Client: A phenylalanine lies among aromatic neighbours at the binding site of this target, a four helix bundle protein.

Target sequence: MPTIKSFEELPVWKDARKFANKIYNLTNKFPKEENYGLTSQITRATVSIGSNIAEGFDRYSKKDFIKFLIIARGSISEIQNDLYIALDLKYIKQNDFQETYALAKELGKQINGFIKYLRLYDKNNSKDGKVNEEYCKYDF

Starting 72-residue minibinder: PPSSYSDDSTVDEQLEFLKSLHAKLAKEYTFERKDIAAAIKEIEANDDDDEMRYNIKVLVNVLLFLLNEHDH

Predicted structure:
Amino acid sequence: MPTIKSFEELPVWKDARKFANKIYNLTNKFPKEENYGLTSQITRATVSIGSNIAEGFDRYSKKDFIKFLIIARGSISEIQNDLYIALDLKYIKQNDFQETYALAKELGKQINGFIKYLRLYDKNNSKDGKVNEEYCKYDF
Amino acid sequence: PPSSYSDDSTVDEQLEFLKSLHAKLAKEYTFERKDIAAAIKEIEANDDDDEMRYNIKVLVNVLLFLLNEHDH
Repeated sequence: MPTIKSFEELPVWKDARKFANKIYNLTNKFPKEENYGLTSQITRATVSIGSNIAEGFDRYSKKDFIKFLIIARGSISEIQNDLYIALDLKYIKQNDFQETYALAKELGKQINGFIKYLRLYDKNNSKDGKVNEEYCKYDF
Repeated sequence: PPSSYSDDSTVDEQLEFLKSLHAKLAKEYTFERKDIAAAIKEIEANDDDDEMRYNIKVLVNVLLFLLNEHDH
């Protein structure tokens, strides 16, 4: 079977890839003085999202994957902070900020949902079980 | 404004669907990659329902991981 690299099929990975392209295009608006500062930080953080998703997926362990997904979520928070800095310094306009920040939130929400389901599934396996009653509370 | 009327009804239907599919995942691994492809098409078909689209995306992520874990 040649297709062992199935992380490319993950919606979350596809969205991380699109988000990274968005961030790189946005940094074209940053001044060159930031090349080793804000630009470097925000682009490194966005690359980290996709790479942690891909690496965690290849571990074939729910517990390990969750650890990588948590790191990816942390990188999203870092990007959100950096977007405020870029806005405050007037490197980007309000509409670019709002659009990019909303995409970051959507990606973070997807990662949070992924982590939540993996944790719930792991509990069910270890308990030979039924879905926990906490499913009844809108929490998938 | 609260979106608790018809949104709650739609969310209830999505919740029951996801609970059923999650129970299958927890027990049996009774799905195939073609079922995942169908779920992805459902994401595209529900462009107007952001909440349903997100729920299906999350579920597809989980299904793909579990299927891959099972095969290895």

How do they meet?

Consultant: Every structure and effect here is computed, not measured. Mainly, the binder's third helix lies across that phenylalanine, target F114, and nearby P11, F57 and Y117.

Client: In the first round, does binder Y54F with N68D bind more tightly or more loosely?

Consultant: More loosely, by prediction. On helix 3, Y54 originally touches target K109, and N68 meets target F57 and Y60. The variant has no reliable placement. A carboxylate beside those rings may be costly, but the two mutations aren't separated.

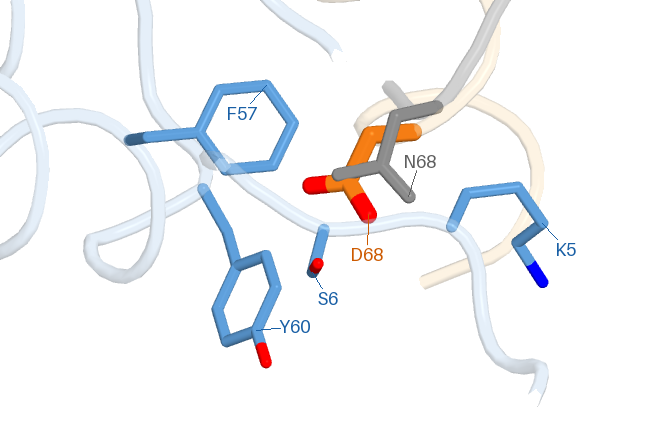
Binder N68D near target F57 and Y60, with the old side chain gray, the new one orange and target residues blue. These views use one predicted model apiece and draw its polar contacts as dashes; some don't hold up in repeat predictions, and the text doesn't count them.

Client: Does K19W with F65I gain or lose affinity?

Consultant: It loses predicted affinity, and its position becomes uncertain. K19, on helix 1, has no lasting contact, while binder F65, on helix 3, fills a pocket including target F57, F65, F114 and L118. I suspect the lost ring, though the tryptophan could contribute.

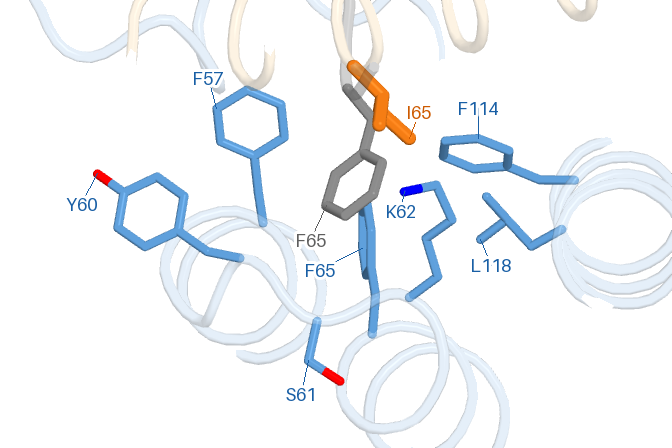
Binder F65I among target F57, F65, F114 and L118.

Client: What does L15F do?

Consultant: Predicted affinity holds steady. Neither side chain at this helix 1 position consistently reaches the target, so the starting design remains the running best.

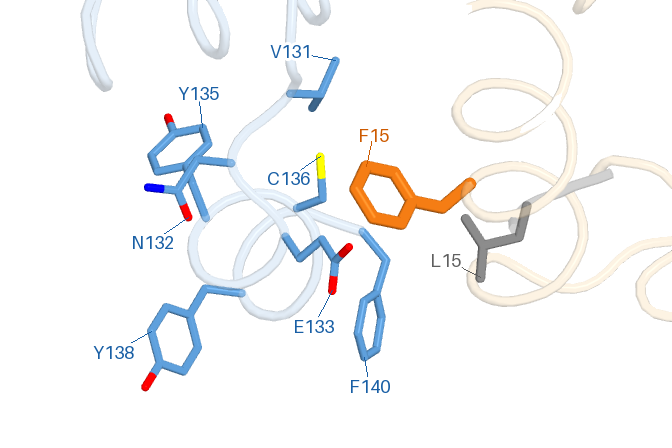
Binder L15F with target Y135, Y138 and F140.

Client: Is N61Y tighter or looser?

Consultant: Looser, as modelled. On helix 3, N61 nestles against target P11, V12 and F114, hydrogen bonding to the V12 backbone and Q110. Tyrosine yields no dependable arrangement, perhaps being too bulky for that spot.

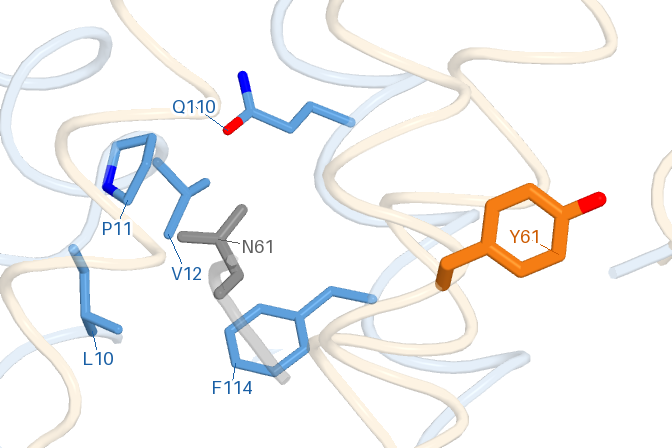
Binder N61Y, laid onto the earlier pose, near target V12, Q110 and F114.

Client: Is F65L with L66V a gain or a loss?

Consultant: A predicted loss, with no trustworthy pose. Both side chains shrink: binder F65 in its pocket, and neighbouring L66 against target Y121. Either could leave a gap.

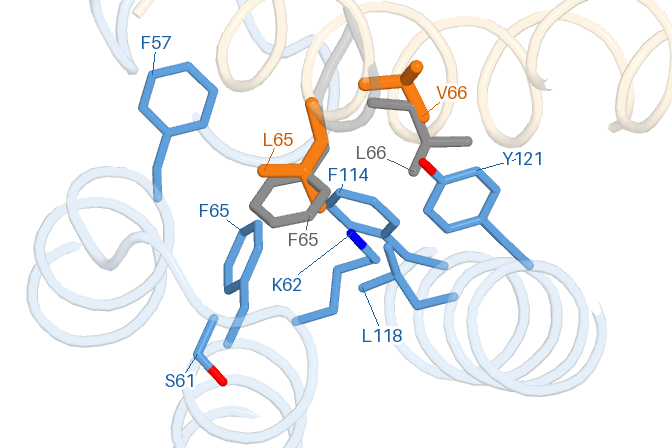
Binder F65L and L66V with target F57, F114, L118 and Y121.

Client: How does affinity respond to K19I?

Consultant: It is predicted to stay level. Unlike the lysine, isoleucine reaches target Y117. The pose shifts: binder D12 forms a salt bridge with target K116 and binder E16 meets target L120, but binder H22 leaves Y117. These trades may cancel, and the mutation isn't kept.

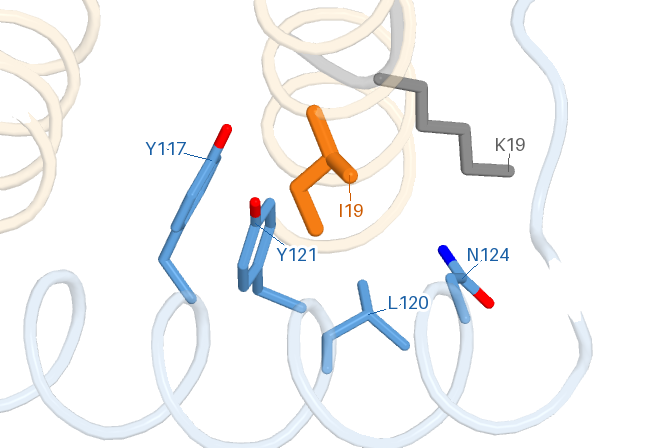
Binder K19I near target Y117 and L120, with the old binder laid onto the new pose.

Client: Does N61F tighten or loosen binding?

Consultant: It loosens predicted binding, leaving the placement unresolved. A phenyl ring adds bulk and cannot replace the amide's hydrogen bonds to target V12 and Q110.

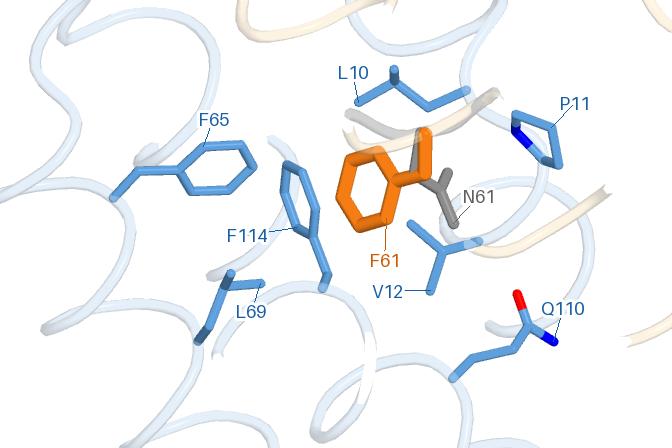
Binder N61F beside target P11, V12, Q110 and F114.

Client: Any gain or loss from L18E?

Consultant: Neither is predicted. L18, on helix 1, only grazes target Y117, and glutamate finds no regular partner, so little seems at stake. The running best stands.

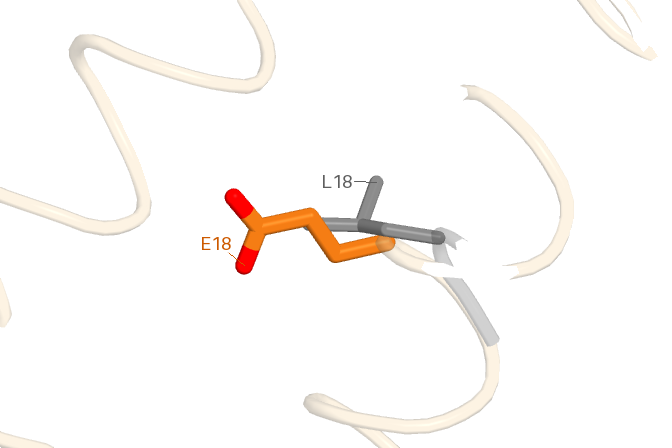
Binder L18E, with the old binder laid onto the new pose and no target residue close enough to draw.

Client: What follows from N61T?

Consultant: Predicted affinity falls, and no clear pose emerges. Threonine is small and polar, so bulk alone can't explain this position. Asparagine's reach and geometry probably suit the backbone of target V12.

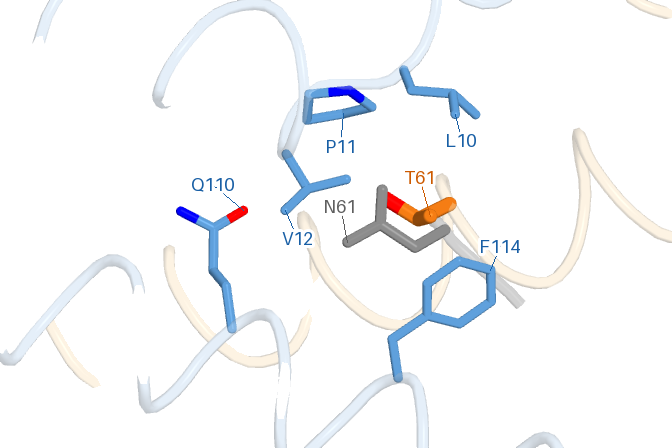
Binder N61T beside target P11, V12 and Q110.

Client: Is F65L alone tighter or looser?

Consultant: Looser in the prediction, with no settled placement. Leucine is still hydrophobic, which suggests the pocket around target F57 and F114 prefers a broad aromatic ring.

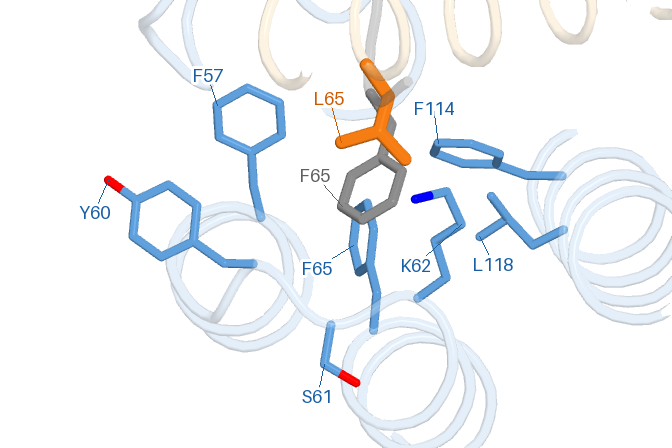
Binder F65L among target F57, F65, F114 and L118.

Client: Does V62D gain or lose?

Consultant: It loses computed affinity. V62, on helix 3, rests against target F114 and Y117. The variant can't be placed with confidence, plausibly because burying a charge against those rings strips away its water without compensation.

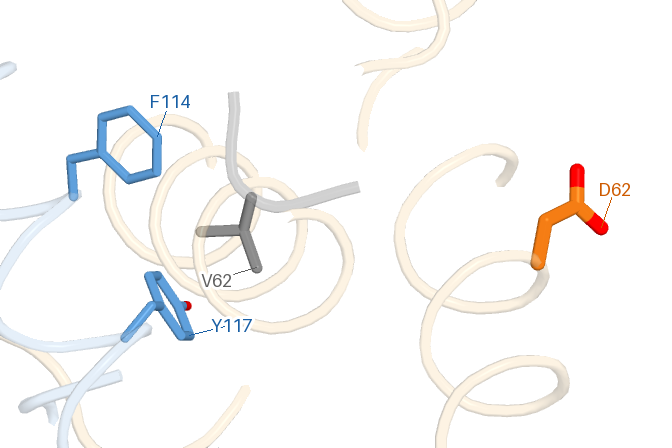
Binder V62D, laid onto the earlier pose, against target F114 and Y117.

Client: And L18E together with H22N?

Consultant: Predicted affinity drops, and the pose is uncertain. Both original helix 1 residues touch target Y117, L18 only faintly. Since L18E alone is neutral, losing the histidine ring probably matters, by itself or in combination.

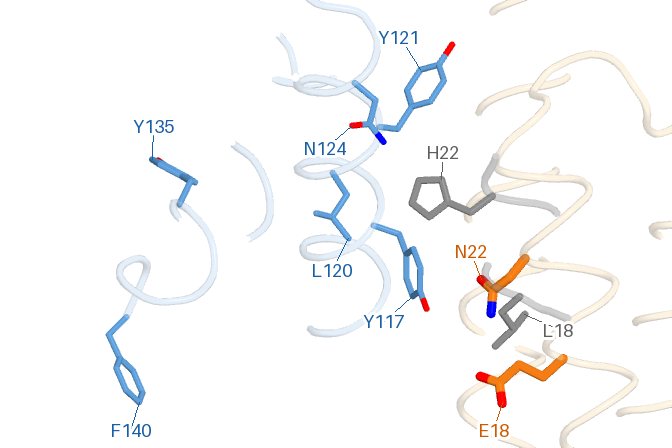
Binder H22N and L18E near target Y117, L120 and Y121.

Client: Does A39H bind more tightly or more loosely?

Consultant: Far more tightly, by prediction, so it becomes the running best. The alanine, on helix 2, has no stable contact; histidine lies against target Y117 and Y121 and hydrogen bonds to Y121. The pose shifts, bringing binder Y5 to target P11 and binder R33 to Y121, while binder H22 and L66 lose their contacts. Engaging the tyrosines from helix 2 seems to outweigh those losses and the approach of binder D7 to like-charged target D15.

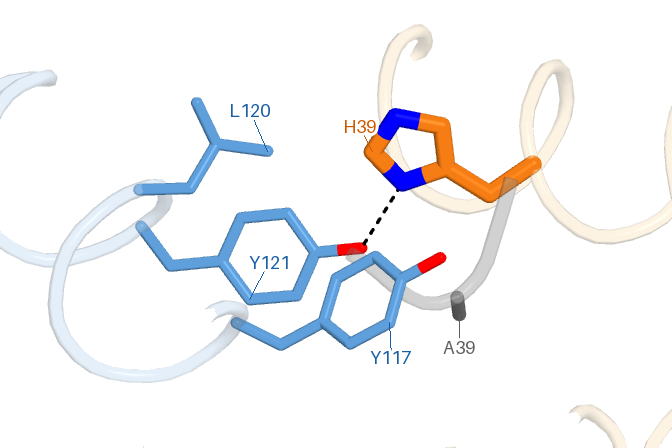
Binder A39H near target Y117 and Y121, with the old binder laid onto the new pose.

Client: On that background, does Y54F with N68H gain or lose?

Consultant: It gains predicted affinity, and both are carried forward. F54 stays against target K109 and Q110 but gives up tyrosine's hydrogen bond to the K109 backbone. Where N68 simply touches target F57, H68 also bonds to its backbone and reaches target Y60. Binder N61 loses its bond to Q110. The histidine's contacts could explain the gain, but neither mutation appears alone.

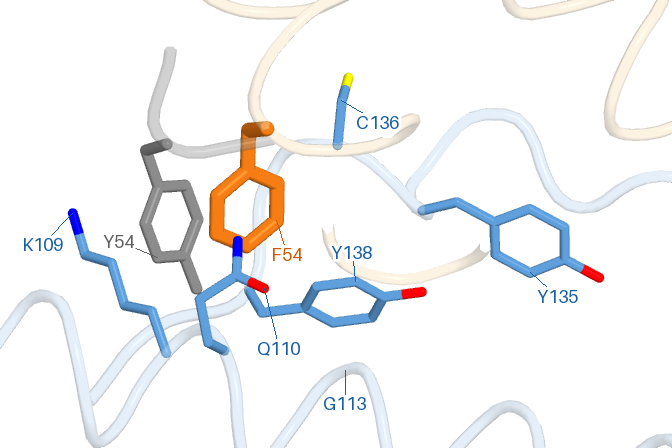
Binder Y54F near target K109, Q110 and Y138.

Client: What is the effect of F65N with H68S?

Consultant: Predicted affinity falls steeply, with no credible pose. Small polar groups replace both the pocket-filling ring and the histidine against target F57 and Y60. That fits the earlier losses at binder position 65, though serine may share the blame.

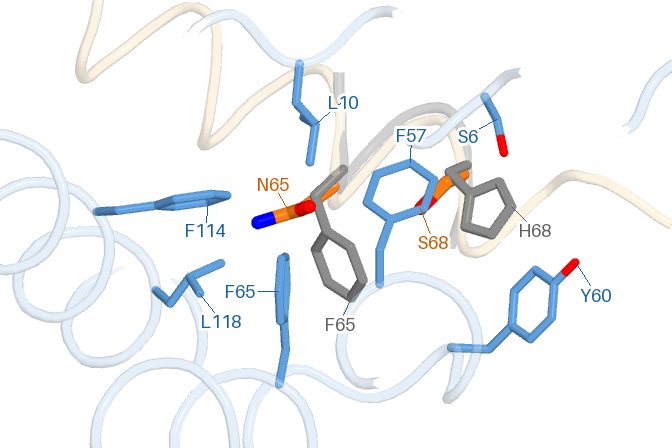
Binder F65N and H68S, laid onto the earlier pose, near target F57, Y60 and F114.

Client: Is T30K tighter or looser?

Consultant: Neither; modelled binding is about the same, and it isn't kept. This helix 2 position makes no persistent contact with either side chain.

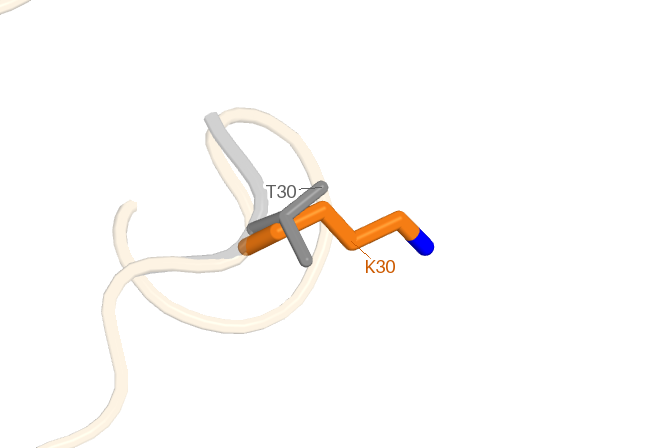
Binder T30K, with no target residue close enough to draw.

Client: Does A38K gain or lose affinity?

Consultant: It gains, as computed, and joins the running best. Neither alanine nor lysine here on helix 2 holds onto the target, so direct contacts don't explain it. Nearby, binder F31 now meets target L120 and Y121, and binder E32 meets Y121, while binder R33 leaves that tyrosine and H39 loses its hydrogen bond to it. The helix may settle differently.

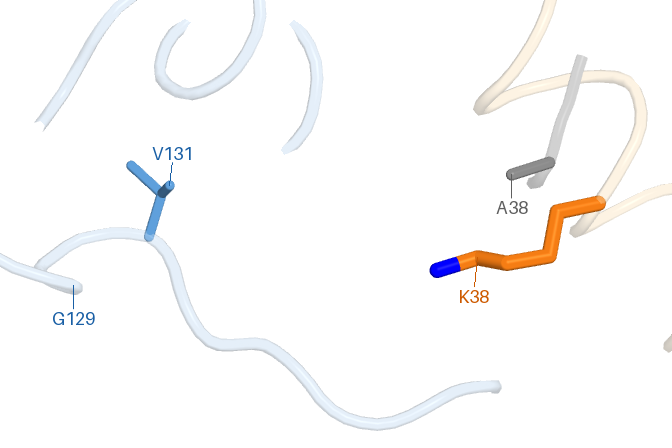
Binder A38K with target G129 and V131.

Client: What does L66V do on its own?

Consultant: Predicted affinity falls sharply, so leucine stays. In the running best, L66 again touches target Y121, and valine does too. However, binder F31 loses target L120, and binder E32 and D35 lose interactions with Y121. New contacts from binder R33, H39 and E42 apparently don't compensate. The shorter, branched side chain may unsettle helix 2, but the contacts hardly explain so large a drop.

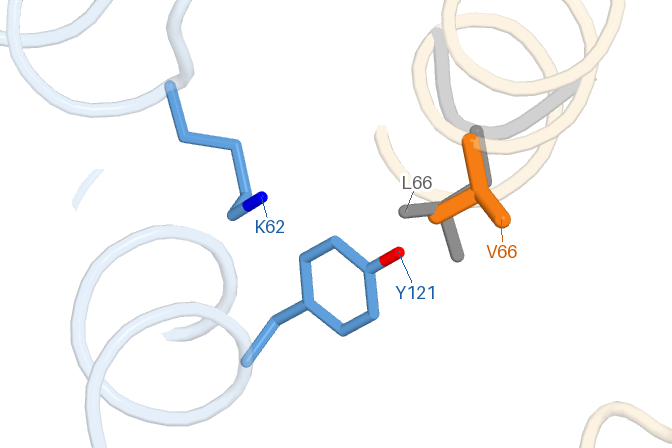
Binder L66V with target K62 and Y121.

Client: Which design comes out best overall?

Consultant: The one carrying A38K, A39H, Y54F and N68H, predicted to bind far better than the start, with a confidently modelled interface.

Its sequence: PPSSYSDDSTVDEQLEFLKSLHAKLAKEYTFERKDIAKHIKEIEANDDDDEMRFNIKVLVNVLLFLLHEHDH

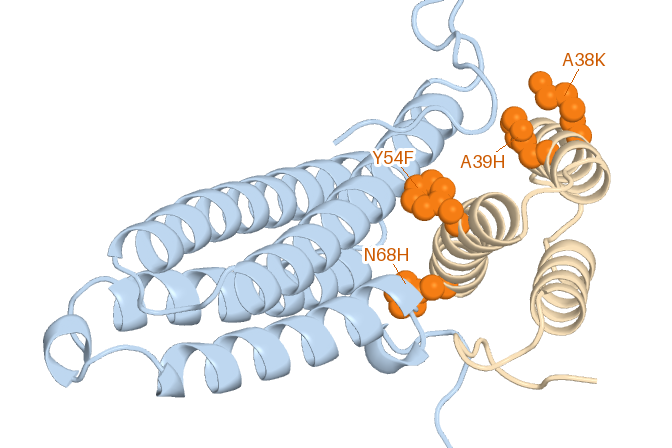
The final complex, with the target pale blue, the binder pale orange and side chains that differ from the start as orange spheres.

Client: So what does this target want from a binder?

Consultant: The predictions favor a closely fitted helix 3: asparagine at 61 to bond with the target's V12 backbone, nonpolar valine at 62 against target F114 and Y117, phenylalanine at 65 in the aromatic pocket, and leucine at 66 beside target Y121. They also favor binder F54 and H68 as a pair, histidine at 39 against the target's tyrosines, and lysine at 38, probably indirectly.

The single mutations at binder positions 15, 18, 19 and 30 make little predicted difference. Avoid aromatic rings or threonine at 61, a negative charge at 62, and smaller side chains at 65 or 66, even hydrophobic ones.